User: An arginine in a target loop, ringed by acidic binder side chains, is the most distinctive residue of this site. The target is a chitobiase/beta-hexosaminidase C-terminal domain-containing protein from Alteromonadales, and the binder is a 92-residue minibinder.

Target: MDSTGIQYRLPVPGGKIESGKLVTNVAFPGLEVQYSTDSGSSWVTWTKPVEVTSAELRTVSPDGKRFSRITSVK

Starting binder: SNSSSAAEEEAMLLQDGELMKELLPYFLKSAEENKKTNPKKVKADKALFISMLEELIAEIEAHIKENPGASEELRQTLKETKAILKEVKAFN

Predicted complex (target, then binder):
Amino acid sequence: MDSTGIQYRLPVPGGKIESGKLVTNVAFPGLEVQYSTDSGSSWVTWTKPVEVTSAELRTVSPDGKRFSRITSVK
Amino acid sequence: SNSSSAAEEEAMLLQDGELMKELLPYFLKSAEENKKTNPKKVKADKALFISMLEELIAEIEAHIKENPGASEELRQTLKETKAILKEVKAFN
């Protein structure tokens, strides 16, 4: 717990690929889920199921400046 | 150095305190809206927020124990975070 003590306060989002579509579940009120299909090079806010075969996911704070750890789904 | 590392840790803890204050109104609004129709969601959200708050409190307390000269701002943040925790635990 040295230099990385409480680095990640936000909960990771839930998510899965169901019938070729990414479905997510934000873990806490006020947070948003973002997904990436390019290994974190760009991030898009998830608002509805999208056609993808895999994605990386993260939670974003209301002010847009804090992020959760990244999790992967496929 | 140690003093530089302690100052960086303090800055991160202050930011985490601001995050808890930012999330509290969202939790309260969501919990009130869902308490009758989706009590399982409220229970889960409450448990998660309590966990986040307790973890932050413990880390601030550990920091202050190791750094007795920690700023008044951080000591105020600890007090405020404990008040938020009490409010969240009392929610029905």
């Amino acid at each position: 717990m040295d230099s990385t003590g409480i680095q990640y306060r936000l909960p990771v989002p839930g998510g899965k690929i169901e019938s070729g579509k990414l479905v997510t579940n934000v873990a806490f009120p006020g947070l948003e889920v973002q997904y990436s299909t390019d290994s974190g090079s760009s991030w898009v806010t998830w608002t509805k199921p999208v056609e993808v075969t895999s994605a990386e996911l993260r939670t974003v704070s209301p002010d847009g400046k804090r992020f959760s750890r990244i999790t992967s789904v496929k | 150095s140690n003093s530089s590392s302690a100052a960086e840790e303090e800055a991160m803890l202050l930011q985490d305190g601001e995050l808890m204050k930012e999330l509290l109104p969202y939790f309260l609004k969501s919990a009130e809206e869902n308490k009758k129709t989706n009590p399982k969601k409220v229970k889960a959200d409450k448990a998660l927020f309590i966990s986040m708050l307790e973890e932050l409190i413990a880390e601030i307390e550990a920091h202050i124990k190791e750094n007795p000269g920690a700023s008044e701002e951080l000591r105020q943040t600890l007090k405020e975070t404990k008040a938020i925790l009490k409010e969240v635990k009392a929610f029905n």

How do they meet?

Reply: That arginine, the target's Arg9, forms salt bridges with the binder's Asp16, Glu55 and Glu59. The binder's first two helices also cover a largely nonpolar patch of target loops, including Phe28, Pro29 and Pro62. All structures and outcomes here are computed, so experiments might show something different. Each variant makes replacements in the best binder so far, called the reference.

User: Would you expect aspartate in place of Gln15 to loosen the binder's hold?

Reply: No, it is predicted to tighten it. On the first helix, Gln15 has a backbone-mediated hydrogen bond with the target's Arg66, whereas aspartate forms a salt bridge to it. The binder's Asp16 gives up its own bridge to that arginine and hydrogen-bonds to target Gln7, while binder Leu19 gains contact with both target residues. The added charge seems to let the neighbouring acids divide the work. This variant becomes the reference.

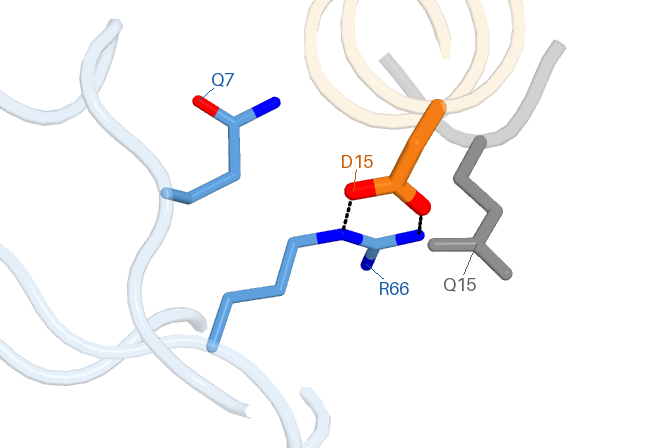
Aspartate (orange) in place of Gln15 (gray), with the target's Gln7 and Arg66 in blue. Each close-up shows one of several predicted models, with close polar atoms joined by dashes; the text counts only contacts that most of the models share.

User: Does the variant with methionine in place of Leu19 bind more tightly than the reference?

Reply: No, about as tightly, by prediction. Either side chain reaches from the first helix to the target's Gln7, Arg9, Leu10 and Arg66. Methionine is similarly sized and nonpolar, so it apparently does the same job. Leu19 stays.

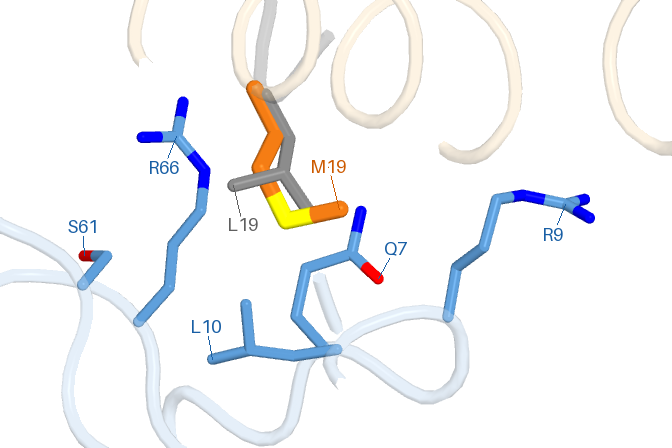
Methionine in place of Leu19, among target residues Gln7, Arg9, Leu10, Ser61 and Arg66.

User: Would a variant with valine in place of Ser30 and aspartate in place of Glu55 bind the target better or worse than the reference?

Reply: Predicted binding is worse than the reference's. Position 30, on the first helix, rests against the target's Pro29 either way. On the second helix, the shorter aspartate hardly reaches target Arg9, and Glu55's salt bridge is lost. That is a plausible cost, but neither replacement is tested alone.

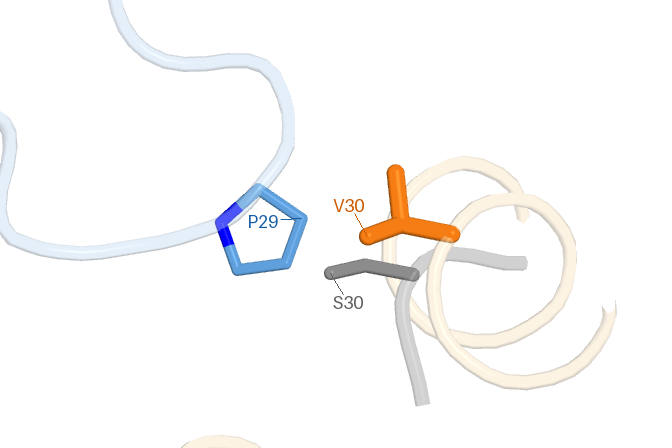
Valine in place of Ser30, beside the target's Pro29.

User: Could histidine in place of Glu18 and arginine in place of Leu23 weaken the interaction?

Reply: Yes, they are expected to weaken it greatly. In the reference's first helix, Glu18 only grazes the target's Arg66, while Leu23 lies against target Phe28 and Pro62. The variant cannot be placed reliably on the target, so its contacts are unknown. Pushing a charge into a nonpolar patch is a likely problem, though the histidine may contribute.

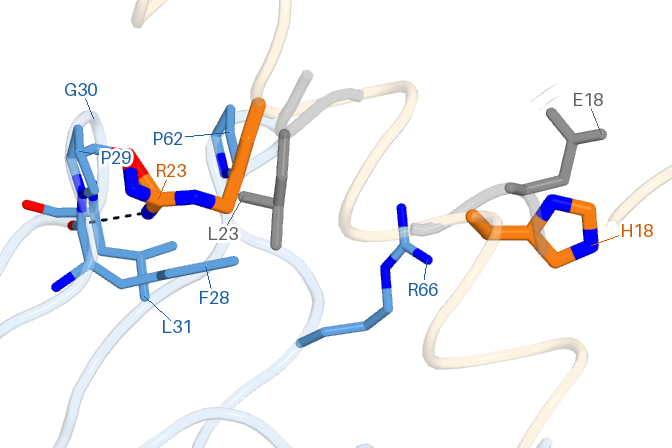
Arginine in place of Leu23 and histidine in place of Glu18, with target residues including Phe28, Pro62 and Arg66.

User: Predict the effect of asparagine in place of Phe49 on complex formation.

Reply: Complex formation is predicted to be disfavoured. Phe49, on the second helix, meets the ring of the target's Phe28. Asparagine still touches that ring, but the binder shifts: its Phe27 leaves the ring, its Met52 arrives, and its Leu23 reaches target Leu31. A small polar amide is probably a poor substitute for an aromatic partner.

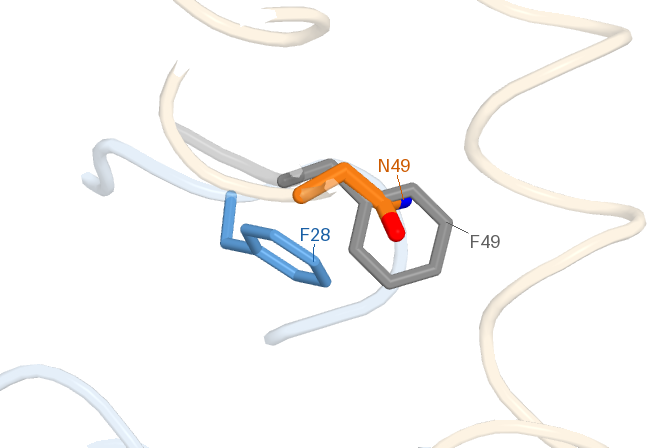
Asparagine in place of Phe49, next to the target's Phe28.

User: Would methionine in place of Glu59 loosen the hold?

Reply: Yes, the modelled hold loosens. This second-helix position trades a salt bridge with the target's Arg9 for contact with target Tyr8. Among other shifts, binder Met20 also loses touch with the arginine. The new packing apparently cannot repay the missing charge pair.

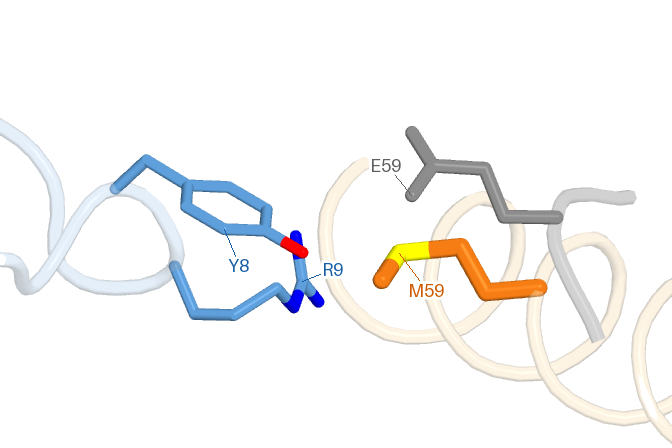
Methionine in place of Glu59, with the target's Tyr8 and Arg9.

User: With alanine in place of Ser51 and phenylalanine in place of His63, does the variant bind more tightly?

Reply: No, its computed binding is about the same. Neither second-helix position has lasting contact with the target, before or after, which probably explains the indifference. Neither replacement is kept.

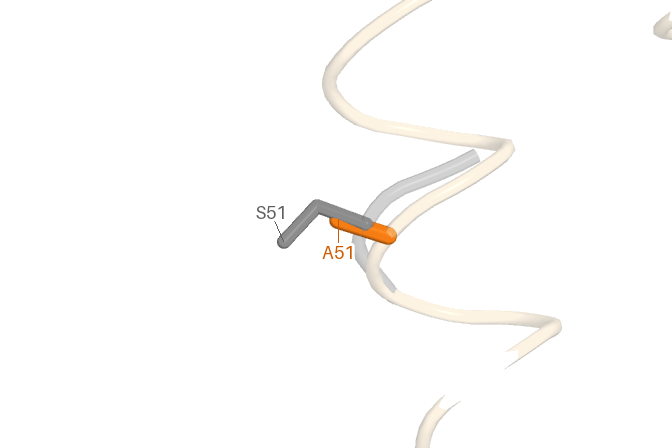
Alanine in place of Ser51, with no target residue near enough to show.

User: Would a variant with tyrosine in place of Glu22 and threonine in place of Leu56 bind better or worse?

Reply: Worse, according to the prediction. Glu22, on the first helix, touches the target's Pro62 and Asp63, hydrogen-bonds to the latter's backbone and pairs with target Arg66. Tyrosine drops those polar links and lies against target Gly30 and Pro62. On the second helix, threonine loses Leu56's contact with target Arg9, and the binder's Asp16 and Leu19 also let go of target Gln7. Either replacement could be responsible.

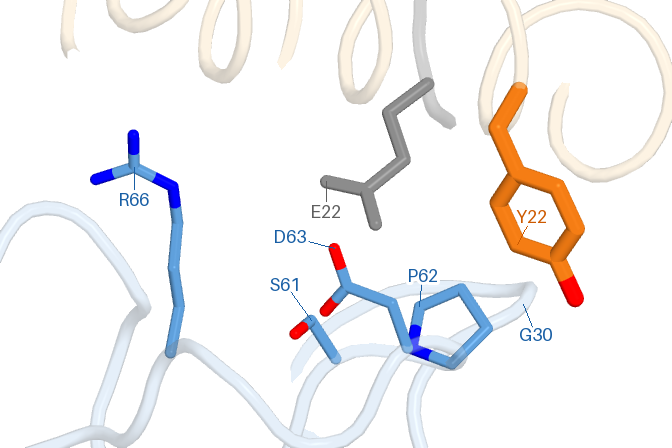
Tyrosine in place of Glu22, with target residues including Gly30, Pro62, Asp63 and Arg66.

User: Could glutamine in place of Glu59 weaken the interaction?

Reply: Yes, a weaker interaction is predicted. Glutamine has nearly the same shape and hydrogen-bonds to the target's Arg9, but it cannot form a salt bridge. The binder's Asp16 and Leu19 also lose target Gln7. Taken with the methionine result, this suggests that the negative charge itself matters at position 59.

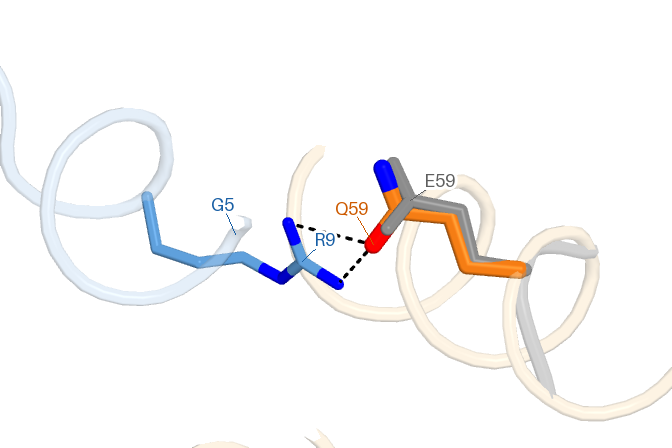
Glutamine in place of Glu59, with the old binder laid onto the new pose near the target's Gly5 and Arg9.

User: What does phenylalanine in place of Tyr26 do to complex formation?

Reply: It is predicted to leave it essentially unaffected. Both rings extend from the first helix onto the target's Pro29, Gly30 and Pro62, so the hydroxyl appears dispensable. The reference keeps Tyr26.

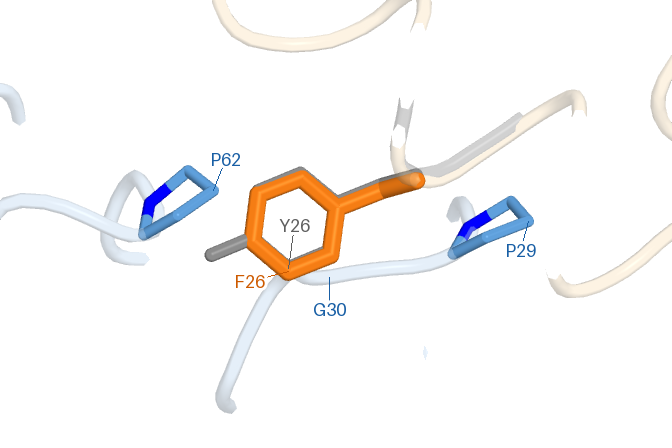
Phenylalanine in place of Tyr26, beside the target's Pro29, Gly30 and Pro62.

User: Would you expect phenylalanine in place of Leu56 to loosen the hold?

Reply: Yes, it loosens in the prediction. Leu56 sits against the target's Arg9, whereas the larger ring only brushes it, and the binder's Asp16 and Leu19 lose target Gln7. Aromatic rings can stack on arginine, but the geometry here seems to suit leucine better.

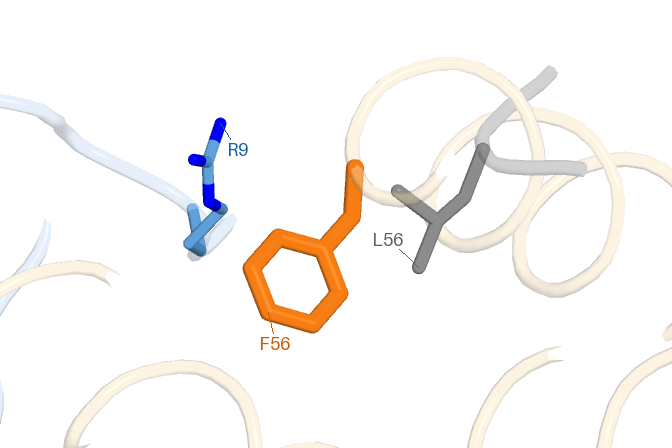
Phenylalanine in place of Leu56, near the target's Arg9.

User: Does leucine in place of Phe49 give tighter binding than the reference?

Reply: No, predicted binding is less tight. Leucine still touches the target's Phe28, so the contacts alone do not explain the drop. Since asparagine also falls short, the size or flat face of the binder's ring may matter beyond its being nonpolar.

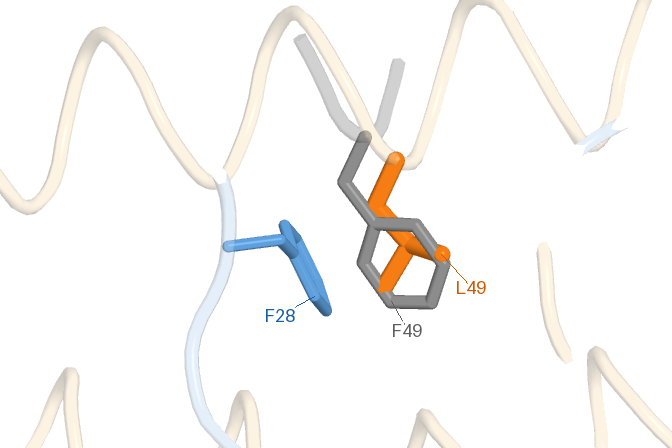
Leucine in place of Phe49, beside the target's Phe28.

User: Would the variant with lysine in place of Tyr26 bind better or worse?

Reply: Far worse than the reference, as modelled. Lysine keeps contact with the target's Pro29 and Gly30 but loses its Pro62. The hydrogen bonds from binder Glu22 to target Asp63 and from binder Asp16 to target Gln7 also disappear. A flexible, charged side chain probably suits this proline-rich surface poorly.

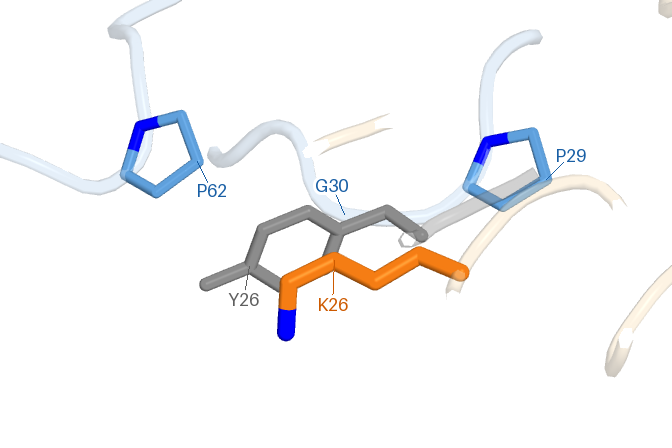
Lysine in place of Tyr26, with the target's Pro29, Gly30 and Pro62.

User: Could proline in place of Asp16, along with methionine in place of Phe49, weaken the interaction?

Reply: Yes, the predicted weakening is large. Proline loses Asp16's hydrogen bond to the target's Gln7 and its salt bridge with target Arg9, and may distort the first helix as well. Methionine stays against target Phe28, though binder Phe27 pulls away from it. Other replacements of Phe49 are costly alone, so proline cannot be given all the blame.

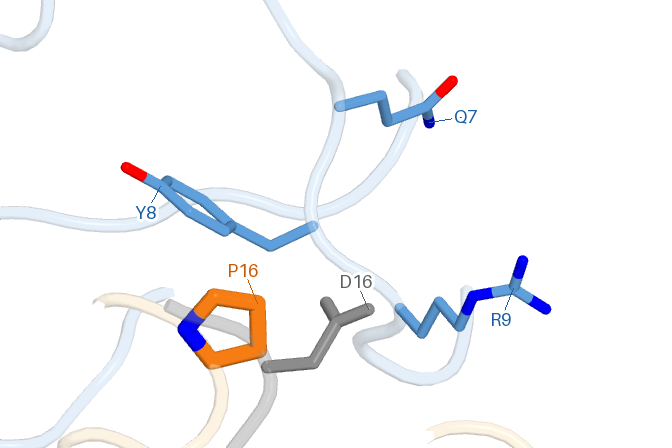
Proline in place of Asp16, near the target's Gln7, Tyr8 and Arg9.

User: Predict how leucine in place of Glu22 and serine in place of Thr81 affect complex formation.

Reply: Complex formation is predicted to be favoured. Leucine remains against the target's Pro62 and Asp63. It gives up the backbone hydrogen bond and the salt bridge with target Arg66, but it also removes a negative charge from beside target Asp63. That relief, with a nonpolar surface against the proline, may outweigh the losses. Position 81, on the third helix, has no lasting target contact, so leucine is the likelier cause, though it is not tested alone. Both replacements join Asp15 in the reference.

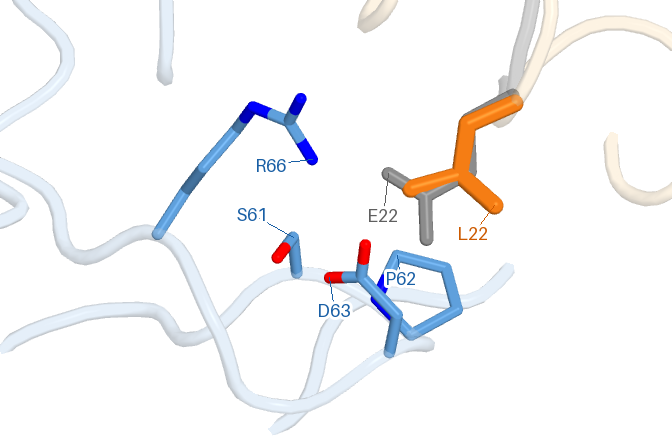
Leucine in place of Glu22, with the target's Ser61, Pro62, Asp63 and Arg66.

User: Would you expect serine in place of Tyr26 to loosen this binder's hold?

Reply: Yes, a looser hold is expected. Serine only skims the target's Pro29 and Gly30 and no longer reaches its Pro62. It is probably too small and polar to cover the surface under the ring.

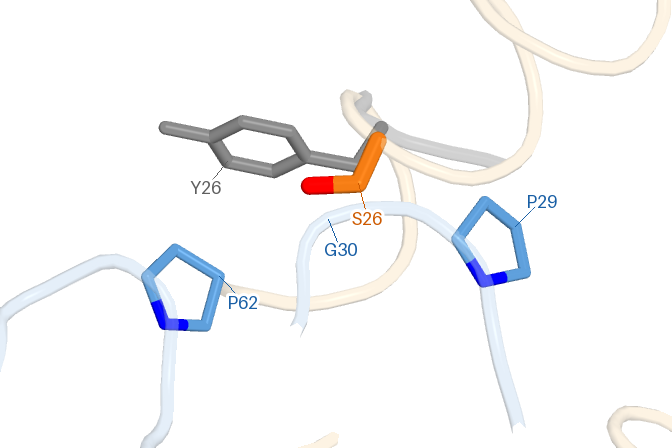
Serine in place of Tyr26, near the target's Pro29, Gly30 and Pro62.

User: Does the variant with tryptophan in place of Leu56 bind more tightly?

Reply: No, it is computed to bind less tightly. Like phenylalanine, tryptophan makes only glancing contact with the target's Arg9, where leucine sits against it. Extra bulk again seems to fit poorly.

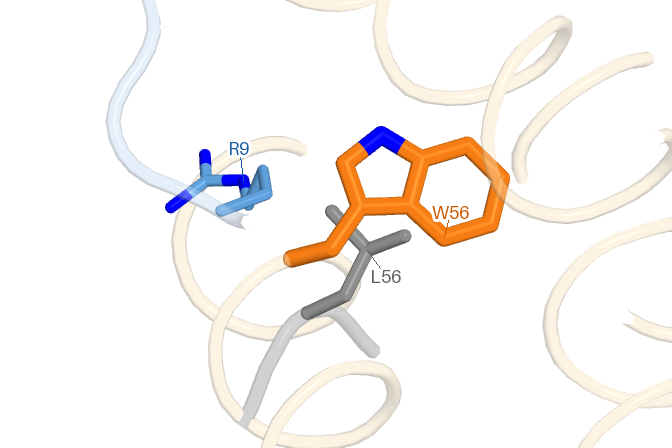
Tryptophan in place of Leu56, beside the target's Arg9.

User: Would the variant with leucine in place of Tyr26 bind the target better or worse than the reference?

Reply: Better than the reference, by prediction. Leucine leaves the target's Pro29 and Gly30, keeps its Pro62 and reaches its Leu31. The binder's Leu48 gains target Ala27, and its Met52 gains target Phe28. Meanwhile, binder Leu19 loses target Arg66, binder Leu23 loses target Pro62, and binder Glu55 loses its bridge to target Arg9. A compact nonpolar side chain may let the helices settle more closely onto the nonpolar patch. This replacement is kept.

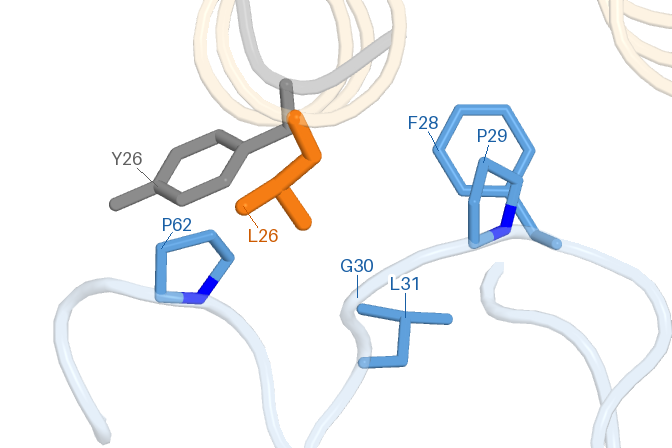
Leucine in place of Tyr26, among the target's Phe28, Pro29, Gly30, Leu31 and Pro62.

User: Which design is best overall?

Reply: It is the one with aspartate in place of Gln15, leucine in place of both Glu22 and Tyr26, and serine in place of Thr81. Its predicted binding is far better than the starting binder's, and its interface is modelled with confidence.

Final binder: SNSSSAAEEEAMLLDDGELMKLLLPLFLKSAEENKKTNPKKVKADKALFISMLEELIAEIEAHIKENPGASEELRQTLKESKAILKEVKAFN

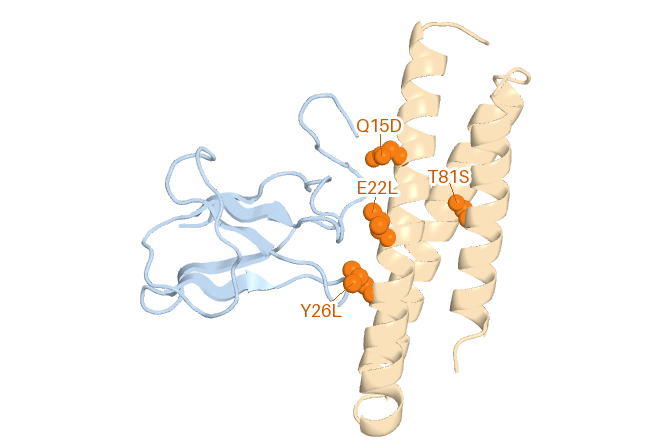
The final complex, with the target pale blue, the binder pale orange and the side chains that differ from the start as orange spheres.

User: What does this target want from a binder?

Reply: The predictions favour acids facing the target's arginines: binder Asp15 for Arg66, and binder Asp16 and Glu59 for Arg9. The bridge from binder Glu55 appears less essential, since the best design lacks it. The binder's Leu19, Met20 and Leu56 add nonpolar packing around target Arg9, with methionine an equal alternative at 19.

On the nonpolar patch, they favour the binder's aromatic Phe49 against target Phe28, supported by binder Leu23, Leu48 and Met52. Leucine is preferred at binder position 26, and probably at 22, both against target Pro62.

They argue against neutralising binder position 59, putting bulky rings at 56, removing the ring at 49, or placing lysine or serine at 26. Arginine at 23 and proline at 16 also look worth avoiding, although each appears only alongside another replacement.